The target is toxin RelE from Clostridia.

Target sequence: MRWTVKWFPEAVDNLENLDKSERKKVLKAALKLETDPLRYGKPLGEKLGLDLVGLRKINIQRYRLIYLPKEETVFVAVVAVGKREGLRVYKTAAKRIAEYRELTNNELKKLAGLLK

Starting nanobody, numbered sequentially along its chain: QVQLVESGGGLVQAGGSLRLSCAASGLTDRDYMMAWFRRAPGKEREFVAAIGPKGRITYYADSVKGRFTISRDHAKNTVSLQMNSLRPEDTAVYYCAAARFFIGGGSLRDKDFDYWGQGTRVTVSA

Computed backbone of the complex, before any changes:
Amino acid sequence: MRWTVKWFPEAVDNLENLDKSERKKVLKAALKLETDPLRYGKPLGEKLGLDLVGLRKINIQRYRLIYLPKEETVFVAVVAVGKREGLRVYKTAAKRIAEYRELTNNELKKLAGLLK
Amino acid sequence: QVQLVESGGGLVQAGGSLRLSCAASGLTDRDYMMAWFRRAPGKEREFVAAIGPKGRITYYADSVKGRFTISRDHAKNTVSLQMNSLRPEDTAVYYCAAARFFIGGGSLRDKDFDYWGQGTRVTVSA
């Protein structure tokens, strides 16, 4: 079973701001999400006072890739990529998910539907 | 309304070069992932190359790696495919495609792309 891995625009910005070697490592780790996103990452839950239920992470050296697998539609949304610096990457992921679930225009509504 | 218009196709001898262009319109307010696909006679449409929204991330099919180069010019809202060392098996209709969301994986499929051009024909003679 192959999962489709789609990236939030802001997560692509995170990715493209990395150095070339780090960007390559993150993309290589993201390839694993195509085959078994429910086993390769770790669940986040209600971590540190944030609602991260359904979100998972992959550790890539000092970076974290935060993603949401949707089993019903066999897709993964990559929500954020960032250095592990306290709670910042997790706060960013929680904010992005909340904003995307409230979108109403045609293109963004399709993404919001995929996140339900 | 998103529109993609390909140009630059034609007849070229084996070993030659061509540069394809894709003019994109209607892609306001965000950068799209752009790609080239091709369909050879009697075959399914296959992935050729893709470029990320900012142009820093590129993907190539193994069959074209080292010979083809994808690039984009955000000021002109165009995506180009420089095709060098062309072979007869590169003969196909080439399509420009755009996806609303970046697809970060090794497997880029035509079903992952939302908008398509009408194609430009490339014929490579022996």

Every structure and binding outcome here is a computer prediction rather than a measurement.

## Candidate 1

Arg30→Ser, in the binder's CDR1 loop, is predicted to leave binding about the same. Neither side chain makes a steady target contact, which may explain the indifference, although binder Gly104 loses its backbone hydrogen bond to target Val5. The starting design remains the baseline, the best design so far.

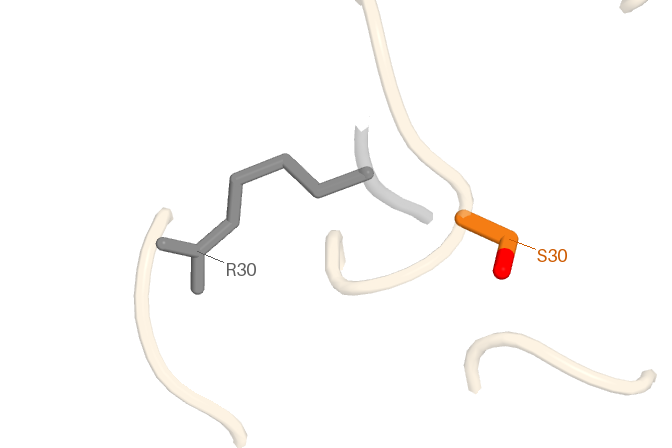
Arg30→Ser, with the old binder overlaid on the new pose, the old side chain gray and the new orange; target residues, blue in close-ups, are too distant to appear. Dashes in these pictures mark polar contacts in a single prediction; the text counts only contacts that most of the models share.

## Candidate 2

Together, Gly52→Ser and Arg56→Asn in CDR2 are predicted to improve binding. Ser52 hydrogen-bonds to target Glu16, which glycine only grazed. Asn56 keeps arginine's contacts with that glutamate, adds a hydrogen bond from its backbone, and removes a positive charge near target Arg23. Extra bonding and reduced repulsion could both contribute. Both edits enter the baseline.

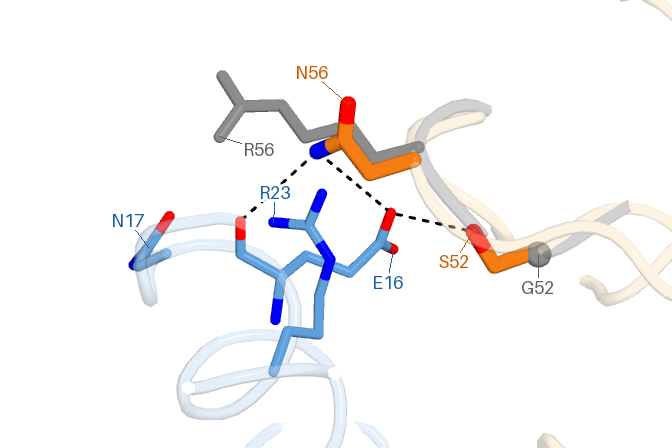
Gly52→Ser and Arg56→Asn with target Glu16, Asn17 and Arg23.

## Candidate 3

With Phe102→Leu and Asp114→Tyr in CDR3, the design is predicted to bind more weakly. Phe102 lies against target Trp7 and Val12 and pairs with the tryptophan's backbone, whereas leucine only brushes target Val5 and Trp7. Tyr114 scarcely reaches target Glu107. Lost aromatic packing is a plausible cause, though either edit could be responsible. Neither is kept.

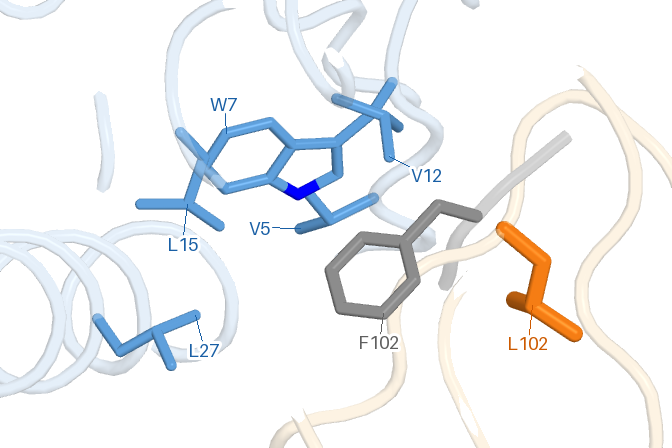
Phe102→Leu with target Val5, Trp7, Val12, Leu15 and Leu27.

## Candidate 4

Ile103→Tyr and Asp114→Asn, both in CDR3, bring a large predicted loss. In the baseline, Ile103 rests against target Lys6 and Asp114 has no steady target partner. The variant cannot be placed reliably, so its contacts offer no explanation. Both edits are dropped.

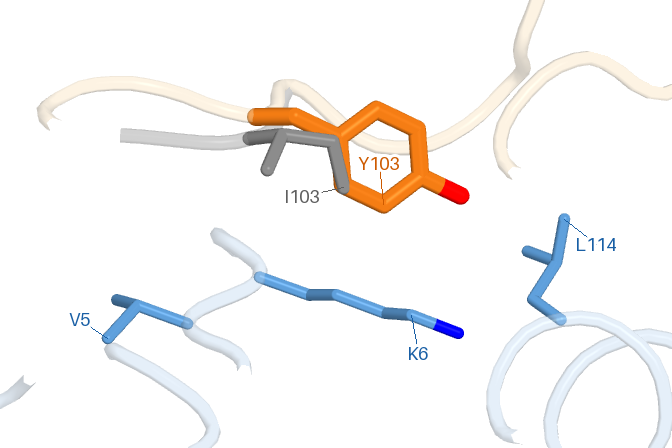
Ile103→Tyr with target Val5, Lys6 and Leu114.

## Candidate 5

Ser52→Asn in CDR2 and Phe101→Val in CDR3 are predicted to diminish binding sharply. Ser52 bonds to target Glu16, while Phe101 spans target Lys6, Pro9, Glu107, Leu108 and Leu111. Valine may be too short for that patch, or asparagine too long for serine's place, but the variant's pose is too uncertain to tell. The baseline stands.

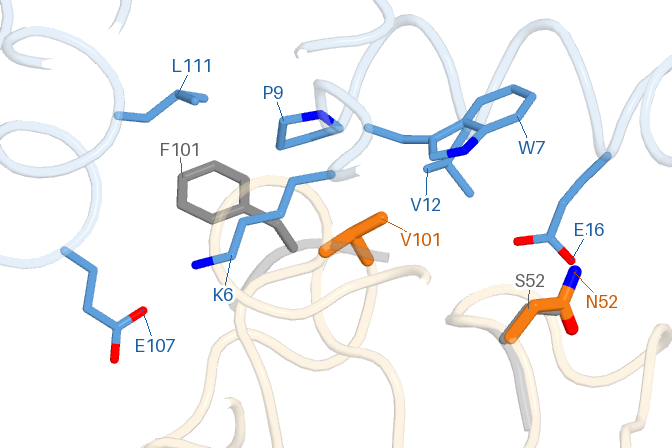
Ser52→Asn and Phe101→Val overlaid on the earlier pose, with target Lys6, Pro9, Glu16, Glu107 and Leu111.

## Candidate 6

Gly104→Pro in CDR3 makes little difference to predicted binding. Glycine's backbone hydrogen bond to target Val5 disappears, consistent with proline having no amide hydrogen, and the ring just grazes target Leu27. That bond may be dispensable, or new packing of binder Arg100 against target Leu108 may compensate. Glycine stays.

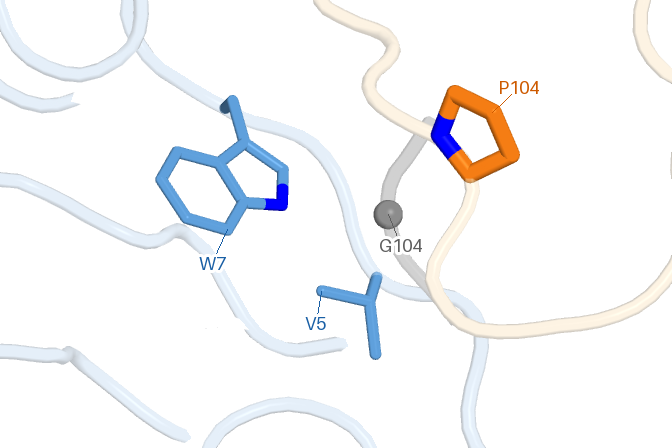
Gly104→Pro with target Val5 and Trp7.

## Candidate 7

Predicted binding is essentially unchanged by Gly104→Glu. Glutamate keeps the backbone bond to target Val5, hydrogen-bonds to target Trp7, and lies against that residue and target Leu27 and Ala30. Meanwhile, binder Phe101 and Tyr115 lose touch with target Glu107, so local gains may be offset elsewhere. The edit is not carried forward.

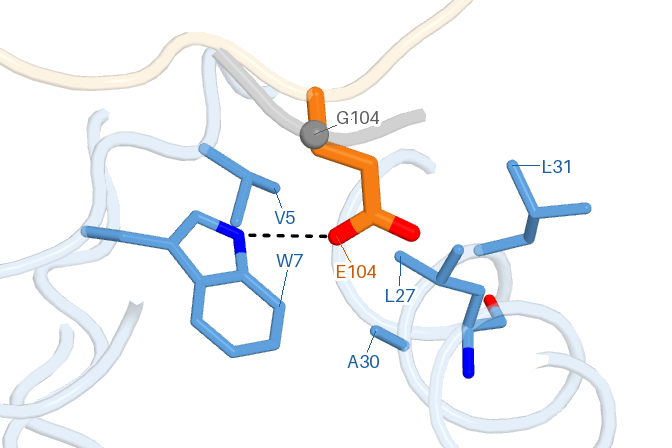
Gly104→Glu with target Val5, Trp7, Leu27, Ala30 and Leu31.

## Candidate 8

Asp114→Val in CDR3 is predicted to impair binding. Neither residue steadily touches the target, yet binder Arg100 loses a salt bridge to target Glu107, and binder Phe101 leaves target Glu107 and Leu108. Aspartate may act indirectly by supporting the loop's shape, and it is retained.

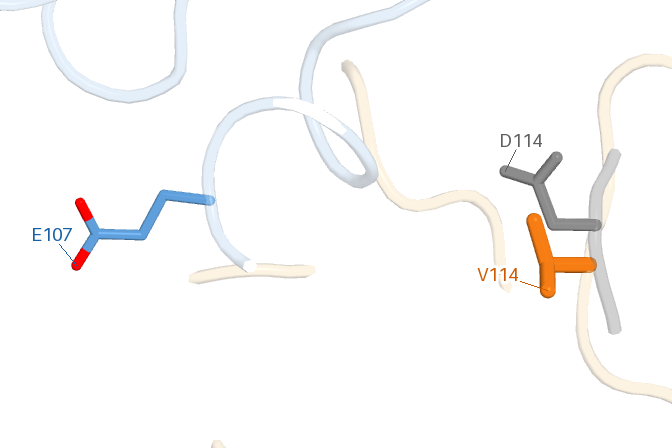
Asp114→Val with target Glu107.

## Candidate 9

Asp112→Glu in CDR3 yields a predicted gain. The side chain keeps its charge and grows by one carbon, going from a glancing contact with target Thr4 to no steady contact. Binder Lys54 also loses a hydrogen bond to target Asn17. The contacts do not explain the gain, but Glu112 joins the baseline.

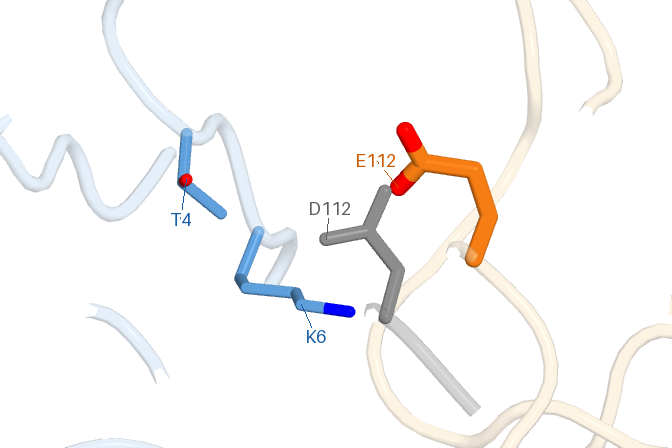
Asp112→Glu with target Thr4 and Lys6.

## Candidate 10

The design carrying Lys54→Tyr in CDR2 is predicted to bind far more weakly. Lysine forms a salt bridge with target Asp13 and lies along target Glu16. Tyrosine touches both, but replaces the salt bridge with a hydrogen bond, and neighbouring binder residues lose contacts with the glutamate. This acidic patch probably prefers a positive charge. Lys54 stays.

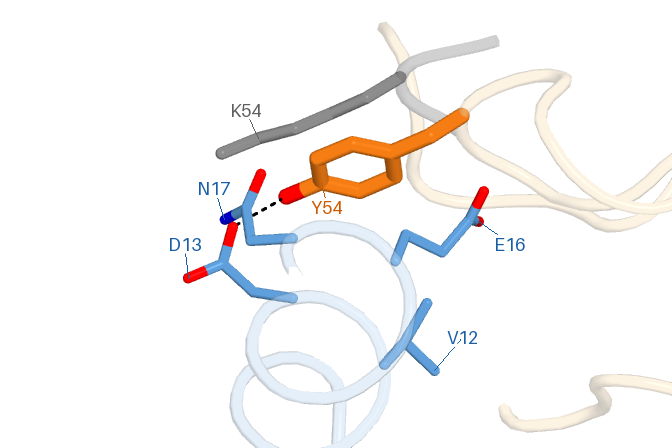
Lys54→Tyr with target Val12, Asp13, Glu16 and Asn17.

## Candidate 11

Gly105→Arg in CDR3 is predicted to boost binding. Where glycine skimmed target Leu27 and Leu31, arginine hydrogen-bonds through its backbone to target Glu34. Binder Arg30, Lys54 and Ile57 also gain contacts with target Pro9, Asn17 and Leu27, respectively. Arg105 forms no salt bridge, so the benefit may come from how the loop sits. The baseline takes this edit.

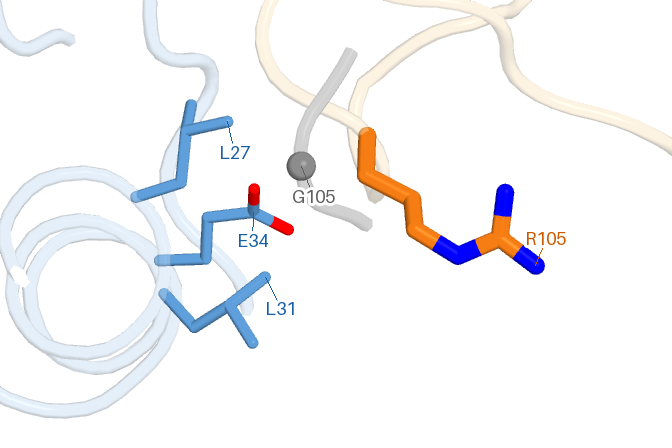
Gly105→Arg with target Leu27, Leu31 and Glu34.

## Candidate 12

Lys54→Ser and Ile57→Met in CDR2 are predicted to impair binding severely. In the baseline, Lys54 engages target Glu16 and Asn17, and Ile57 nestles against target Leu15, Arg23 and Leu27. No dependable pose emerges for the variant, so lost charge and altered hydrophobic fit remain only possible causes. Neither edit is kept.

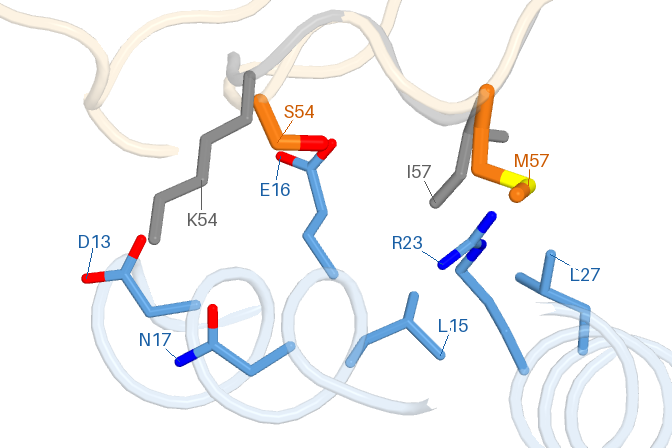
Lys54→Ser and Ile57→Met overlaid on the earlier pose, with target Asp13, Leu15, Glu16, Asn17, Arg23 and Leu27.

## Candidate 13

Pairing Ser52→His in CDR2 with Ser107→Glu in CDR3 gives a steep predicted loss. Ser52 bonds to target Glu16, while Ser107 touches target Thr4 and bonds to the backbone of target Trp3 and Val5. Larger side chains may not fit these polar sites, though the variant's placement is unresolved. Both serines remain.

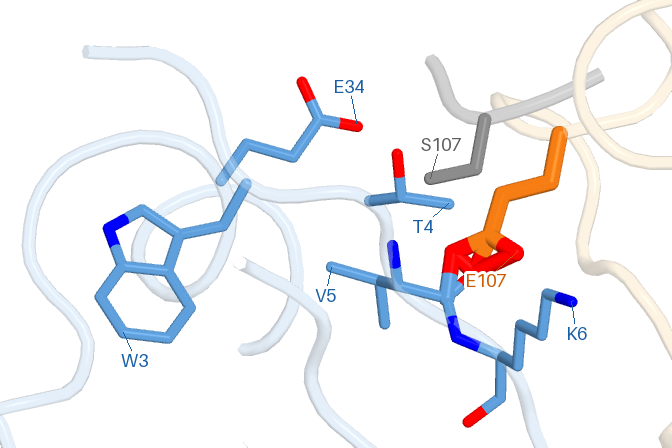
Ser107→Glu with target Trp3, Thr4, Val5, Lys6 and Glu34.

## Candidate 14

Gly55→Gln in CDR2 is predicted to diminish binding greatly. Glutamine keeps the backbone bond to target Glu16, adds packing there and bonds to target Asn17, while binder Arg30 leaves target Pro9. These contacts hardly account for the loss; perhaps the turn needs a backbone shape that glycine adopts more easily. The edit is dropped.

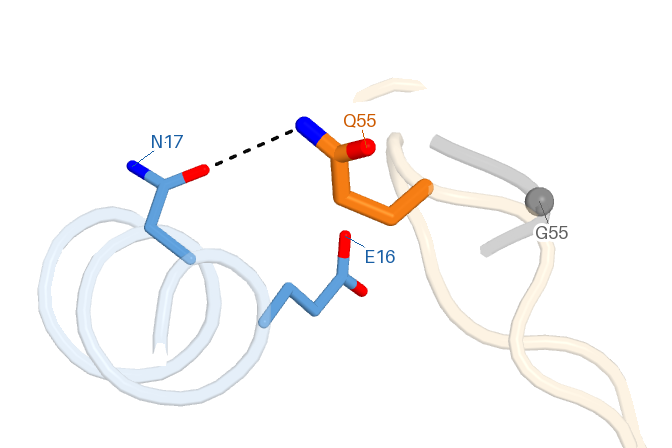
Gly55→Gln with target Glu16 and Asn17, the old binder overlaid on the new pose.

## Candidate 15

Phe102→Met in CDR3 produces a large predicted loss. Methionine holds no steady target contact, giving up the packing against target Trp7 and Val12 and the backbone bond to the tryptophan. Nearby binder contacts rearrange as well. This single edit suggests that the flat, rigid ring anchors the loop. Phe102 is retained.

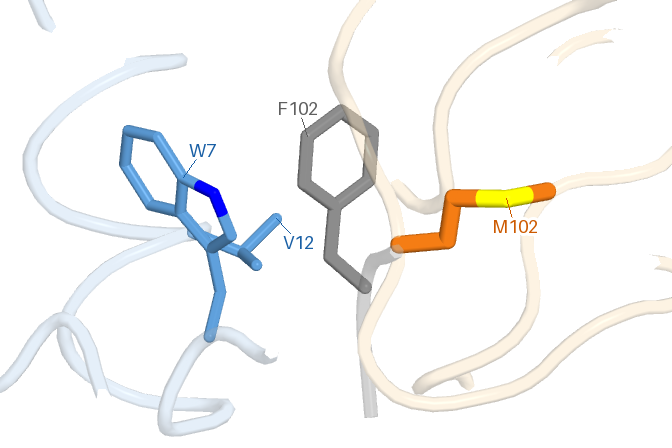
Phe102→Met with target Trp7 and Val12.

## Candidate 16

With Phe101→Leu and Ile103→Leu in CDR3, the design is predicted to bind more tightly. Leu101 still meets target Lys6, Pro9 and Leu111, but no longer target Tyr100 or Leu108. Leu103 rests on target Lys6, as isoleucine did. The leucines may fit more comfortably, though the contacts show no clear reason. Both pass into the baseline.

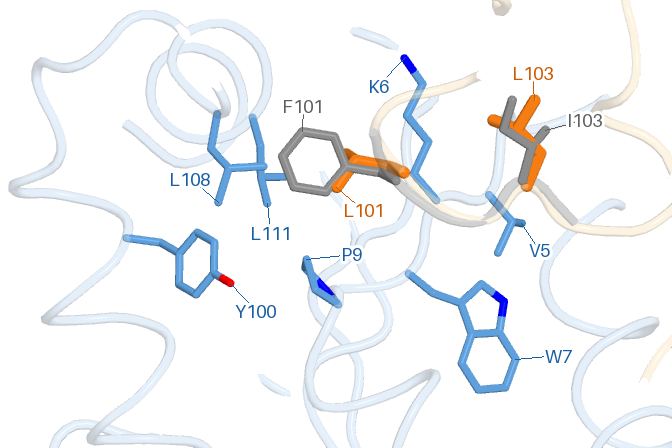
Phe101→Leu and Ile103→Leu with target Lys6, Pro9, Tyr100, Leu108 and Leu111.

## Candidate 17

Gly104→Ile in CDR3 is predicted to impair binding drastically. Glycine pairs with the backbone of target Val5, whereas the variant has no trustworthy pose. Since proline and glutamate are tolerated in an earlier baseline, the trouble may be isoleucine's branching next to the backbone, or its now-altered neighbours. Glycine stays.

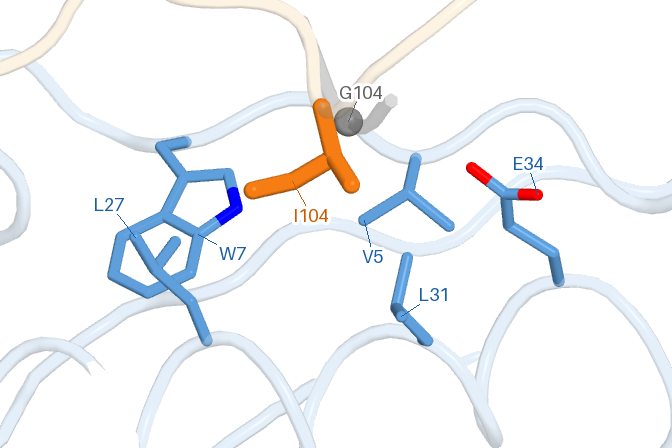
Gly104→Ile with target Val5, Trp7, Leu27, Leu31 and Glu34.

## The design and its target

The best design overall is candidate 16, predicted to bind far more tightly than the start. It carries Gly52→Ser, Arg56→Asn, Phe101→Leu, Ile103→Leu, Gly105→Arg and Asp112→Glu, and its interface is modelled with confidence.

Final sequence: QVQLVESGGGLVQAGGSLRLSCAASGLTDRDYMMAWFRRAPGKEREFVAAISPKGNITYYADSVKGRFTISRDHAKNTVSLQMNSLRPEDTAVYYCAAARLFLGRGSLRDKEFDYWGQGTRVTVSA

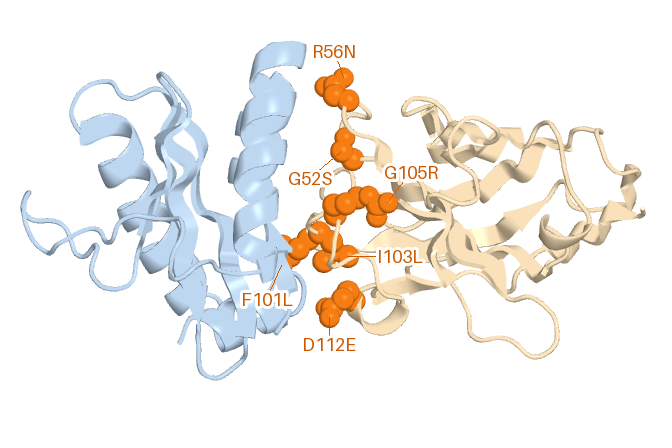
The whole final complex, with the target pale blue, the binder pale orange and side chains that differ from the start as orange spheres.

In CDR2, the predictions favor polar partners for target Asp13, Glu16 and Asn17: small Ser52, positive Lys54, flexible Gly55 and neutral Asn56. Beside them, binder Pro53 covers target Val12, and binder Ile57 supplies hydrophobic contact with target Leu15 and Leu27.

In CDR3, they favor aromatic Phe102 against target Trp7 and Val12, flanked by leucines that reach target Lys6. Backbone hydrogen bonds link binder Gly104 to target Val5, and binder Arg105 and Gly106 to target Glu34, while the binder's small Ser107 sits against target Thr4. Acidic side chains are preferred at binder positions 114 and 112, the latter forming a salt bridge with target Lys6 in the final model.

The predictions argue against replacing binder Phe102, Lys54, Gly55 or Asp114, and against isoleucine at 104. Less certainly, because the evidence comes from paired edits, they disfavor larger residues at binder positions 52 and 107, methionine at 57, valine at 101 and tyrosine at 103.